How does an antibody grip a surface where greasy side chains lie among charged ones? The site considered here, on exodeoxyribonuclease VIII from Pseudomonadota, sets hydrophobic helical residues beside several carboxylates and a short loop with exposed backbone. Covering the nonpolar parts is favorable, but any polar group that loses its water in the process needs a new partner.

Target sequence: MKNKAVRQYHLADHRNRVEAAINSLPNPGDPEAAESFAKAEGVLNTAKRYLGDELYDQFRITLDDMKPEYVG

Starting antibody Fv: VH: EVQLVQSGAEVKKPGSSVKVSCKASGGTFSTKSVSWVRQAPGQGLEWMGVIYAKYGKANYAQKFQGRVTITADESTSTAYMELSSLRSEDTAVYYCARKGKPEEGKRKQTYWGQGTLVTVSS VL: NFMLTQPHSVSESPGKTVTISCTRSSGQFSGKFIQWYQQRPGSAPTTVIYDGSQRSSGVPDRFSGSIDSSSNSASLTISGLKTEDEADYYCQSFDIFGLTWVFGGGTKLTVL

Predicted complex (target, then binder):
């Protein structure tokens, strides 16, 4: 019971952290765009063990689609 | 100039299937992400699904799950949408759409195909 | 997982200003995923605003987009209205959890 509730809390917490990092990215042309994108990738990487494969993949695809505009 | 060129209009009977194609014309086409959107007469835009060709992953709107298949052929820069078990309410203009890439000079602006009218009648 | 709600129609006189709203039903609203499309009868949609506030190439500066996080909404504002602005306008966003596009229901703009 407590372990399931703790896992659900961590899932929700890390999902929210990843979403916030993506939503808070600056415009691709801004001076800190590439660094901010790398930090968002870091947030996702840290979240991987809590999100499960499907949700991680959805976020990964989103970031990969955005990446050419930020790092390129 | 990059354009998305779709296959021609089709008239179909209920219960049949239709497969619409969408190919880049006039330049390099990216099939990284291609969405399909339809519009019934007098109605709004309705998203059907997307293909992420690089990852071989398609996602569909729940309404079309089980009836729609979206695929891409990177070698020909062509995406496809197949809708099965057609009904009269599937009569619509079907569009393909994708976002521009930074190197195309129109980043994040959406390229739309010209549309393909599919009429389902008995 | 969310819906986008637009007014069904708006109208205003030439030379005046109109604002079309797009309200997200749930979750955090992000301008990065907000597109606005213009569609004239018989034509495919075209992008007028991307990333919530950026004008597409060739779009006049009288078109502007904004985000209001307190009301969880986006707005398309058209000033100096011209008769050529008569069209249907759609907002669209992206649901990163499902990798899905979400369209608003569309707004018919009439210039009288």
């Amino acid at each position: 019971m407590k372990n399931k509730a703790v896992r659900q809390y961590h899932l929700a917490d890390h999902r929210n952290r990843v979403e916030a990092a993506i939503n808070s990215l600056p415009n691709p042309g801004d001076p800190e765009a590439a660094e901010s994108f790398a930090k968002a990738e870091g947030v996702l990487n840290t979240a991987k063990r809590y999100l499960g494969d499907e949700l991680y993949d959805q976020f990964r695809i989103t970031l990969d689609d955005m990446k050419p505009e930020y790092v390129g | 100039e990059v354009q998305l060129v779709q296959s021609g209009a089709e008239v179909k009977k209920p219960g049949s299937s239709v497969k619409v194609s969408c190919k880049a014309s006039g330049g390099t086409f990216s099939t990284k992400s291609v969405s399909w959107v339809r519009q019934a007469p007098g109605q709004g835009l309705e998203w059907m699904g997307v293909i992420y060709a690089k990852y071989g992953k398609a996602n569909y709107a729940q309404k079309f799950q089980g009836r729609v298949t979206i695929t891409a052929d990177e070698s020909t820069s062509t995406a496809y949408m197949e809708l099965s078990s057609l009904r009269s309410e599937d009569t619509a203009v079907y569009y393909c759409a994708r976002k521009g890439k930074p190197e195309e000079g129109k980043r994040k602006q959406t390229y739309w195909g010209q549309g393909t009218l599919v009429t389902v009648s008995s | 997982n969310f819906m986008l709600t637009q007014p069904h129609s708006v109208s205003e006189s030439p030379g005046k200003t109109v604002t079309i709203s797009c309200t997200r039903s749930s979750g955090q609203f992000s301008g990065k995923f907000i597109q606005w499309y213009q569609q004239r009868p018989g034509s495919a949609p075209t992008t007028v605003i991307y990333d919530g506030s950026q004008r597409s190439s060739g779009v006049p500066d009288r078109f502007s987009g904004s985000i209001d996080s307190s009301s969880n909404s986006a707005s398309l504002t058209i000033s100096g209205l011209k008769t050529e602005d008569e069209a249907d306008y759609y907002c669209q966003s992206f649901d990163i959890f499902g990798l899905t596009w979400v369209f608003g229901g569309g707004t018919k703009l009439t210039v009288l």

None of these binders has been made or assayed; their structures and binding effects are all computed. Binder residues carry the label VH or VL, and all other residues belong to the target. Numbering runs sequentially along each chain and follows no antibody scheme.

In the starting model, VH lies against Ile61, Asp64 and Glu69, while VL covers Ile22, Phe59 and their neighbors and reaches the loop at Leu25. Each mutant is built on the running best and compared with it.

## Mutant 1: VH 55 and VL 98

Together, VH p.Tyr55His and VL p.Gly98Thr are expected to strengthen the complex with the target. Like the tyrosine before it, VH His55 rests against Ile61 and Asp64 and hydrogen-bonds to Asp64. VL Thr98, like the glycine, only grazes Gln58.

The differences lie elsewhere. VH Lys32 and VH Ser33 gain hydrogen bonds to Asp65, and VH Pro102 meets Pro68, while VH Lys108 loses its salt bridge to Glu69 and VL Phe97 leaves Leu55. The interface may have settled differently, but neither mutation can be credited alone. Both are carried forward.

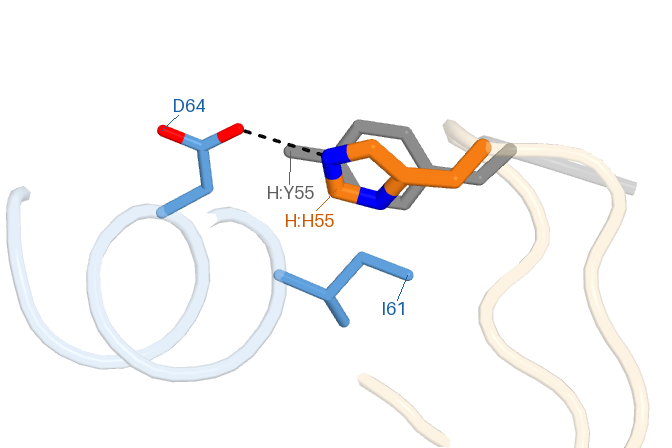
VH p.Tyr55His beside Ile61 and Asp64, with the old side chain in gray, the new one in orange and target residues in blue. Throughout, dashed lines are the polar contacts of just the one model drawn; the description keeps to bonds found in a majority of the models.

## Mutant 2: VL 32

VL p.Lys32Met greatly weakens predicted binding. The lysine lies against Leu25 and Pro26 and hydrogen-bonds to the Leu25 backbone; with methionine, no reliable complex emerges. Methionine has a similar reach but cannot donate a side-chain hydrogen bond, which suggests that the loop needs the lysine's charged tip. The lysine stays.

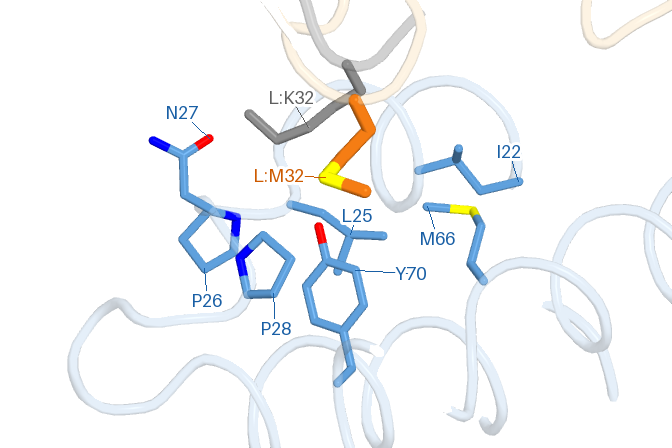
VL p.Lys32Met with Ile22, the loop from Leu25 to Pro28, Met66 and Tyr70.

## Mutant 3: VL 97

With VL p.Phe97Ile, modelled target binding is diminished. Phenylalanine touches Arg15, Glu19 and Phe59, whereas isoleucine reaches only Glu19. Farther away, VH Ser33 loses its backbone hydrogen bond to Asp65, and VH Arg107 no longer packs against Glu69. The branched side chain seems to give up the ring's contacts without supplying anything new, and it is not kept.

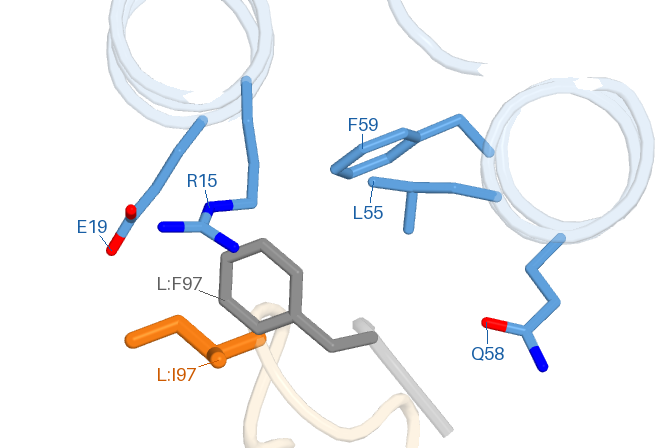
VL p.Phe97Ile near Arg15, Glu19 and Phe59.

## Mutant 4: VH 55

Binding-wise, the VH p.His55Leu variant is predicted to be severely impaired. Histidine offers both a surface for Ile61 and a hydrogen bond for Asp64, and leucine could supply only the former. An unpartnered carboxylate is a plausible cause, though the mutant's placement is too uncertain to show its contacts. Histidine is retained.

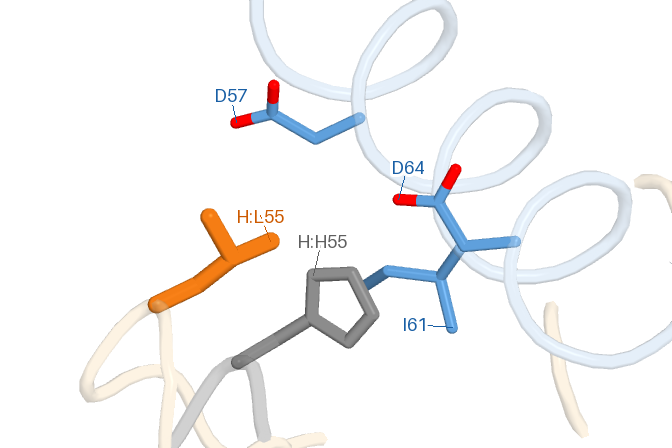
VH p.His55Leu near Asp57, Ile61 and Asp64.

## Mutant 5: VH 107 and VL 32

The binder bearing VH p.Arg107Tyr and VL p.Lys32Ile is computed to fall far short of the running best. The mutations remove the arginine that forms a salt bridge with Glu69 and the lysine that bonds to the loop backbone, and no convincing bound arrangement is found. Their effects cannot be separated, although the earlier methionine mutant suggests that losing VL Lys32 could be enough. Both are dropped.

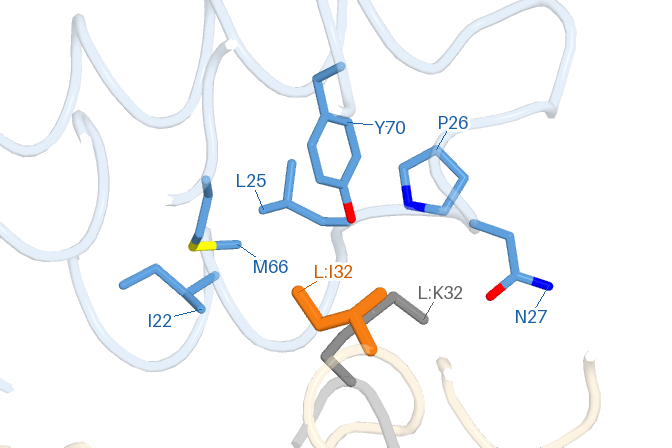
VL p.Lys32Ile among Ile22, Leu25, Pro26, Asn27, Met66 and Tyr70.

## Mutant 6: VL 32

The short version for VL p.Lys32Tyr: binding is predicted to be worse. Tyrosine gives up the lysine's hold on Leu25 and Pro26, lies instead against Pro28, Met66, Glu69 and Tyr70, and hydrogen-bonds to Glu69. That glutamate also loses its packing with VH Arg107 and ends up near the similarly charged VL Asp51. A broad new contact apparently does not make up for the bond to the loop backbone, so the running best stands.

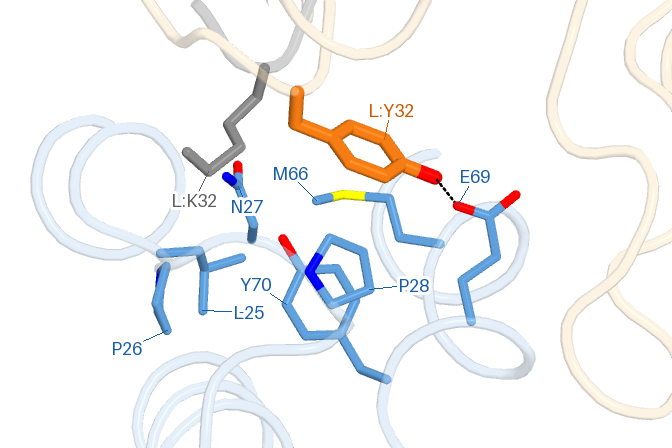
VL p.Lys32Tyr with Leu25, Pro28, Met66, Glu69 and Tyr70.

## Mutant 7: VH 107

VH p.Arg107Lys is expected to leave the strength of the complex about unchanged. Arginine packs and pairs with Glu69, while lysine makes no lasting target contact, and VL Asp51 again sits near Glu69. The salt bridge therefore seems to be worth little, as is common when water competes for both charges. With no gain, the mutation is not adopted.

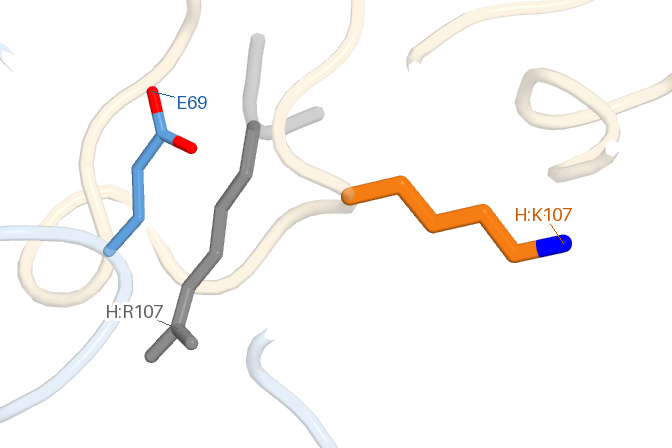
VH p.Arg107Lys and Glu69.

## Mutant 8: VL 97

VL p.Phe97Ser greatly improves predicted binding. The ring's contacts with Arg15, Glu19 and Phe59 give way to a hydrogen bond from the serine's backbone to Arg15, and neighboring VL Ile96 gains contact with Asn23.

Because the new bond comes from the main chain, the benefit may lie in a small, polar residue letting this binder loop settle against the helix. That would also fit the result with isoleucine, which sheds the ring's contacts but remains bulky and greasy. This mutant becomes the running best.

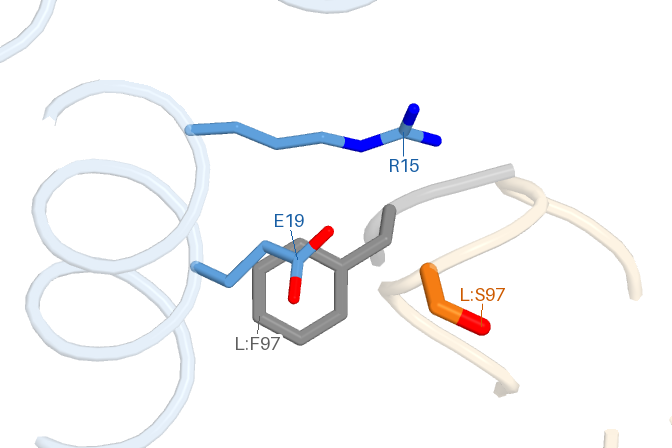
VL p.Phe97Ser near Arg15 and Glu19, with the old binder superimposed on the new pose.

## Mutant 9: VH 55

In the VH p.His55Ile mutant, computed target binding is reduced. Isoleucine still touches Ile61 but loses both the packing and the hydrogen bond with Asp64. VH Lys57 also leaves Ile61, and VL Asp51 approaches Glu69. Tyrosine and histidine can both bond to Asp64, while leucine and isoleucine cannot, so a polar ring appears to suit this position. The contacts do not explain why leucine costs more than isoleucine. Histidine stays.

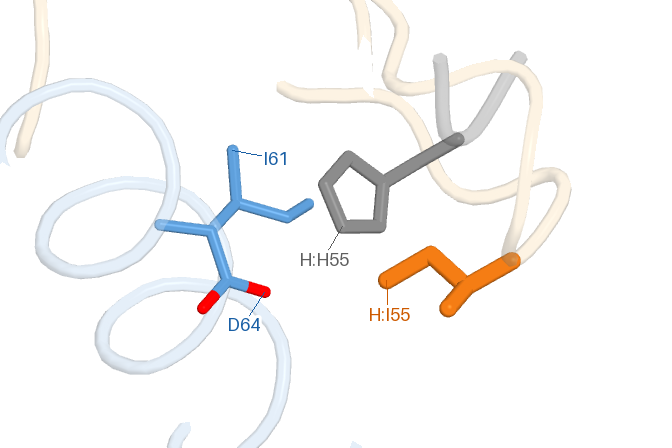
VH p.His55Ile beside Ile61 and Asp64.

## Mutant 10: VH 52 and VH 107

In modelled binding, the variant with VH p.Tyr52His and VH p.Arg107Ser is essentially unchanged. VH His52 keeps the tyrosine's contact with Ile61 but not with Asp65. VH Ser107 has no stable contact to replace the Glu69 salt bridge, and VL Lys32 gains packing against Met66. Unless opposing effects cancel, neither lost interaction matters much. Neither mutation is kept.

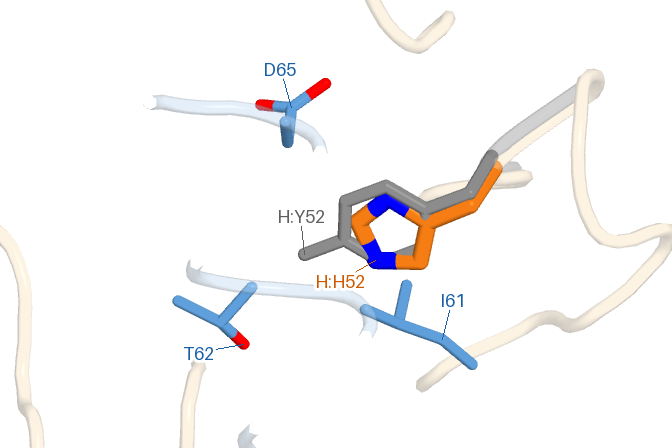
VH p.Tyr52His near Ile61, Thr62 and Asp65.

## Mutant 11: VL 32

The binder bearing VL p.Lys32Asn is predicted to underperform the running best. The lysine now hydrogen-bonds to the backbone of Ile22, Asn23 and Leu25, where a helix runs into the loop. Asparagine bonds to the backbone of Leu25 and Pro26 and to Tyr70, and touches Asn27.

Carbonyls at the end of a helix lack their usual partners and welcome a positive charge. A short, neutral amide probably cannot cap them as lysine does, and the lysine remains.

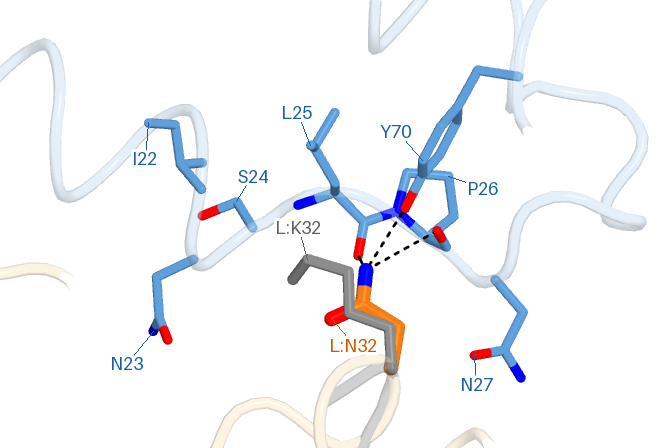
VL p.Lys32Asn with the stretch from Ile22 to Asn27, and Tyr70.

## Mutant 12: VL 31

For VL p.Gly31Ser, the prediction in brief is better binding. Glycine only brushes Asn27, whereas serine hydrogen-bonds to it, and VL Asp51 also comes to rest against that asparagine. A small polar side chain seems to extend the hold on the target loop without crowding VL Lys32. The mutation joins the running best.

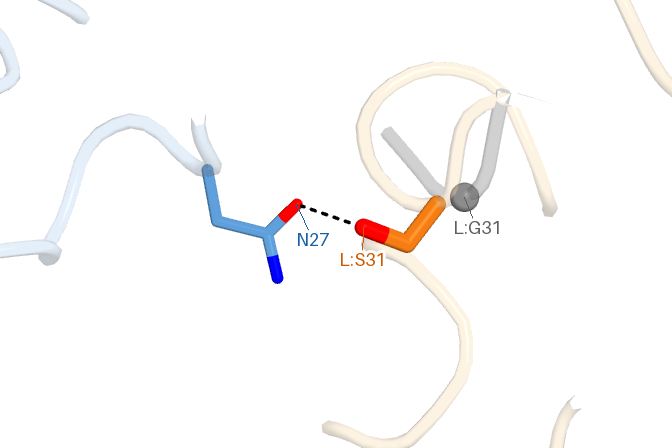
VL p.Gly31Ser and Asn27.

## Mutant 13: VH 100 and VL 99

VH p.Gly100Leu with VL p.Leu99Asn is expected to weaken the complex sharply. In the running best, VH Gly100 scarcely reaches Glu69, and VL Leu99 lies against Gln58, Phe59 and Thr62. The mutant cannot be placed on the target with confidence. Asparagine may suit that largely nonpolar patch poorly, or leucine may distort a loop that needs glycine; the pair does not reveal which. Both are discarded.

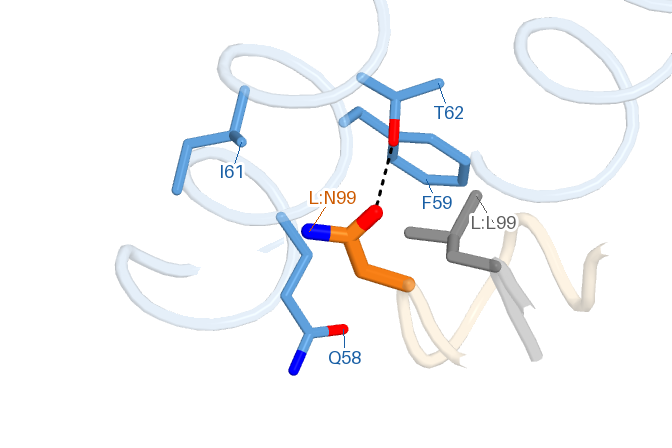
VL p.Leu99Asn near Gln58, Phe59, Ile61 and Thr62.

## Mutant 14: VL 32

VL p.Lys32Asn, this time next to VL Ser31, again weakens predicted binding. Asparagine preserves the bond from its own backbone to Asn27 and adds one to Tyr70, while VL Ser30 gains contact with Asn23. However, the bonds to the backbone of Ile22, Asn23 and Leu25 disappear. The neighboring serine does not appear to make the cap dispensable, so lysine is kept.

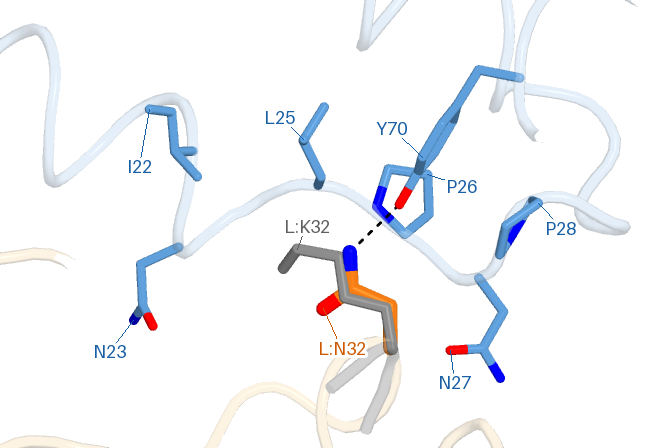
VL p.Lys32Asn with Ile22, Asn23, Leu25, Asn27 and Tyr70.

## Mutant 15: VL 96

With VL p.Ile96Ser, target binding is expected to diminish. Isoleucine spans Glu19, Ile22 and Asn23. Serine still touches Glu19 and hydrogen-bonds to Asn23, but no longer covers Ile22. VL Leu99 also loses Thr62, and VH Arg107 loses its salt bridge. Hydrophobic bulk seems more valuable here than a new hydrogen bond, in contrast to the adjacent VL position 97. Isoleucine stays.

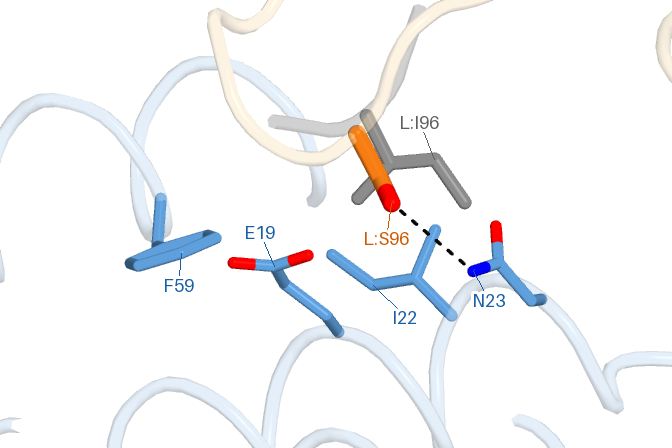
VL p.Ile96Ser among Glu19, Ile22, Asn23 and Phe59.

## Mutant 16: VH 32

As for binding, the VH p.Lys32Gln variant is computed to be about the same. This lysine touches Asp65, bonds to its backbone and forms a salt bridge with Glu69; glutamine makes no persistent contact. The VH Ser33 backbone bond to Asp65, the VH Arg107 salt bridge and the packing of VL Asp51 against Asn27 are also lost. VH Lys99 may compensate, since it now bonds to the Asp65 backbone and pairs with both Asp65 and Glu69. The mutation is not carried forward.

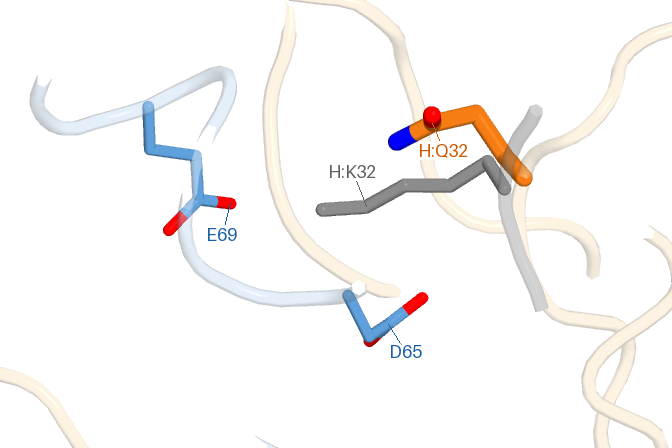
VH p.Lys32Gln near Asp65 and Glu69.

## Mutant 17: VH 32

The binder bearing VH p.Lys32Ala is predicted to perform like the running best. Alanine keeps none of the lysine's contacts with Asp65 and Glu69. VH Ser33 loses its backbone bond to Asp65, and VL Asp51 loses its backbone bond and packing with Asn27. No other residue steps in this time, so the simpler reading of both substitutions is that VH Lys32 adds little overall. The running best is unchanged.

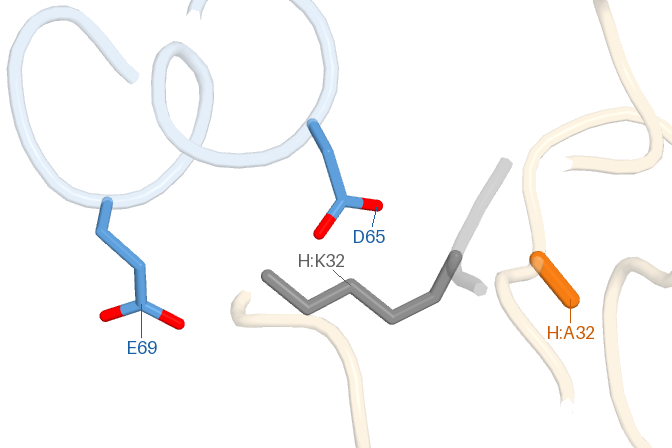
VH p.Lys32Ala near Asp65 and Glu69.

## The final design

The best design overall is mutant 12, which carries VH p.Tyr55His, VL p.Gly31Ser, VL p.Phe97Ser and VL p.Gly98Thr. It is predicted to bind far better than the starting antibody, and its interface is modelled with confidence.

Final sequence: VH: EVQLVQSGAEVKKPGSSVKVSCKASGGTFSTKSVSWVRQAPGQGLEWMGVIYAKHGKANYAQKFQGRVTITADESTSTAYMELSSLRSEDTAVYYCARKGKPEEGKRKQTYWGQGTLVTVSS VL: NFMLTQPHSVSESPGKTVTISCTRSSGQFSSKFIQWYQQRPGSAPTTVIYDGSQRSSGVPDRFSGSIDSSSNSASLTISGLKTEDEADYYCQSFDISTLTWVFGGGTKLTVL

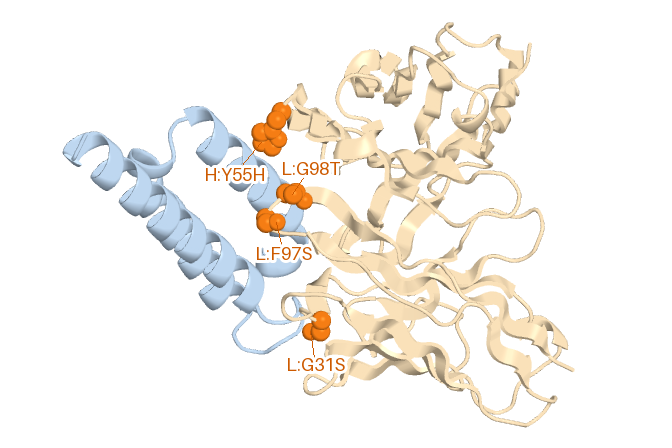
The whole final complex, with the target in pale blue, the binder in pale orange and the side chains that differ from the start as orange spheres.

## What this target wants

Where the target helix turns into a loop, the predictions favor well-placed hydrogen-bond donors. VL Lys32 caps the backbone of Ile22, Asn23 and Leu25, and nonpolar, aromatic and amide replacements all fare worse. Beside it, serine is preferred to glycine at VL 31, where it engages Asn27.

Along the helices, the predictions favor a hydrophobic side chain at VL 96 to cover Ile22, and a small, polar one at VL 97 near Arg15. VH 55 is best served by a polar ring that can lie on Ile61 while bonding to Asp64. VL Leu99 and VH Gly100 are prudent to keep, although they have only been changed together.

The Glu69 salt bridges from VH Lys32 and VH Arg107 look attractive, yet either can go with little predicted effect. The changes to avoid are removing the lysine at VL 32, putting an aliphatic residue at VH 55, placing greasy bulk at VL 97, and trading the hydrophobic cover of VL Ile96 for a small polar group.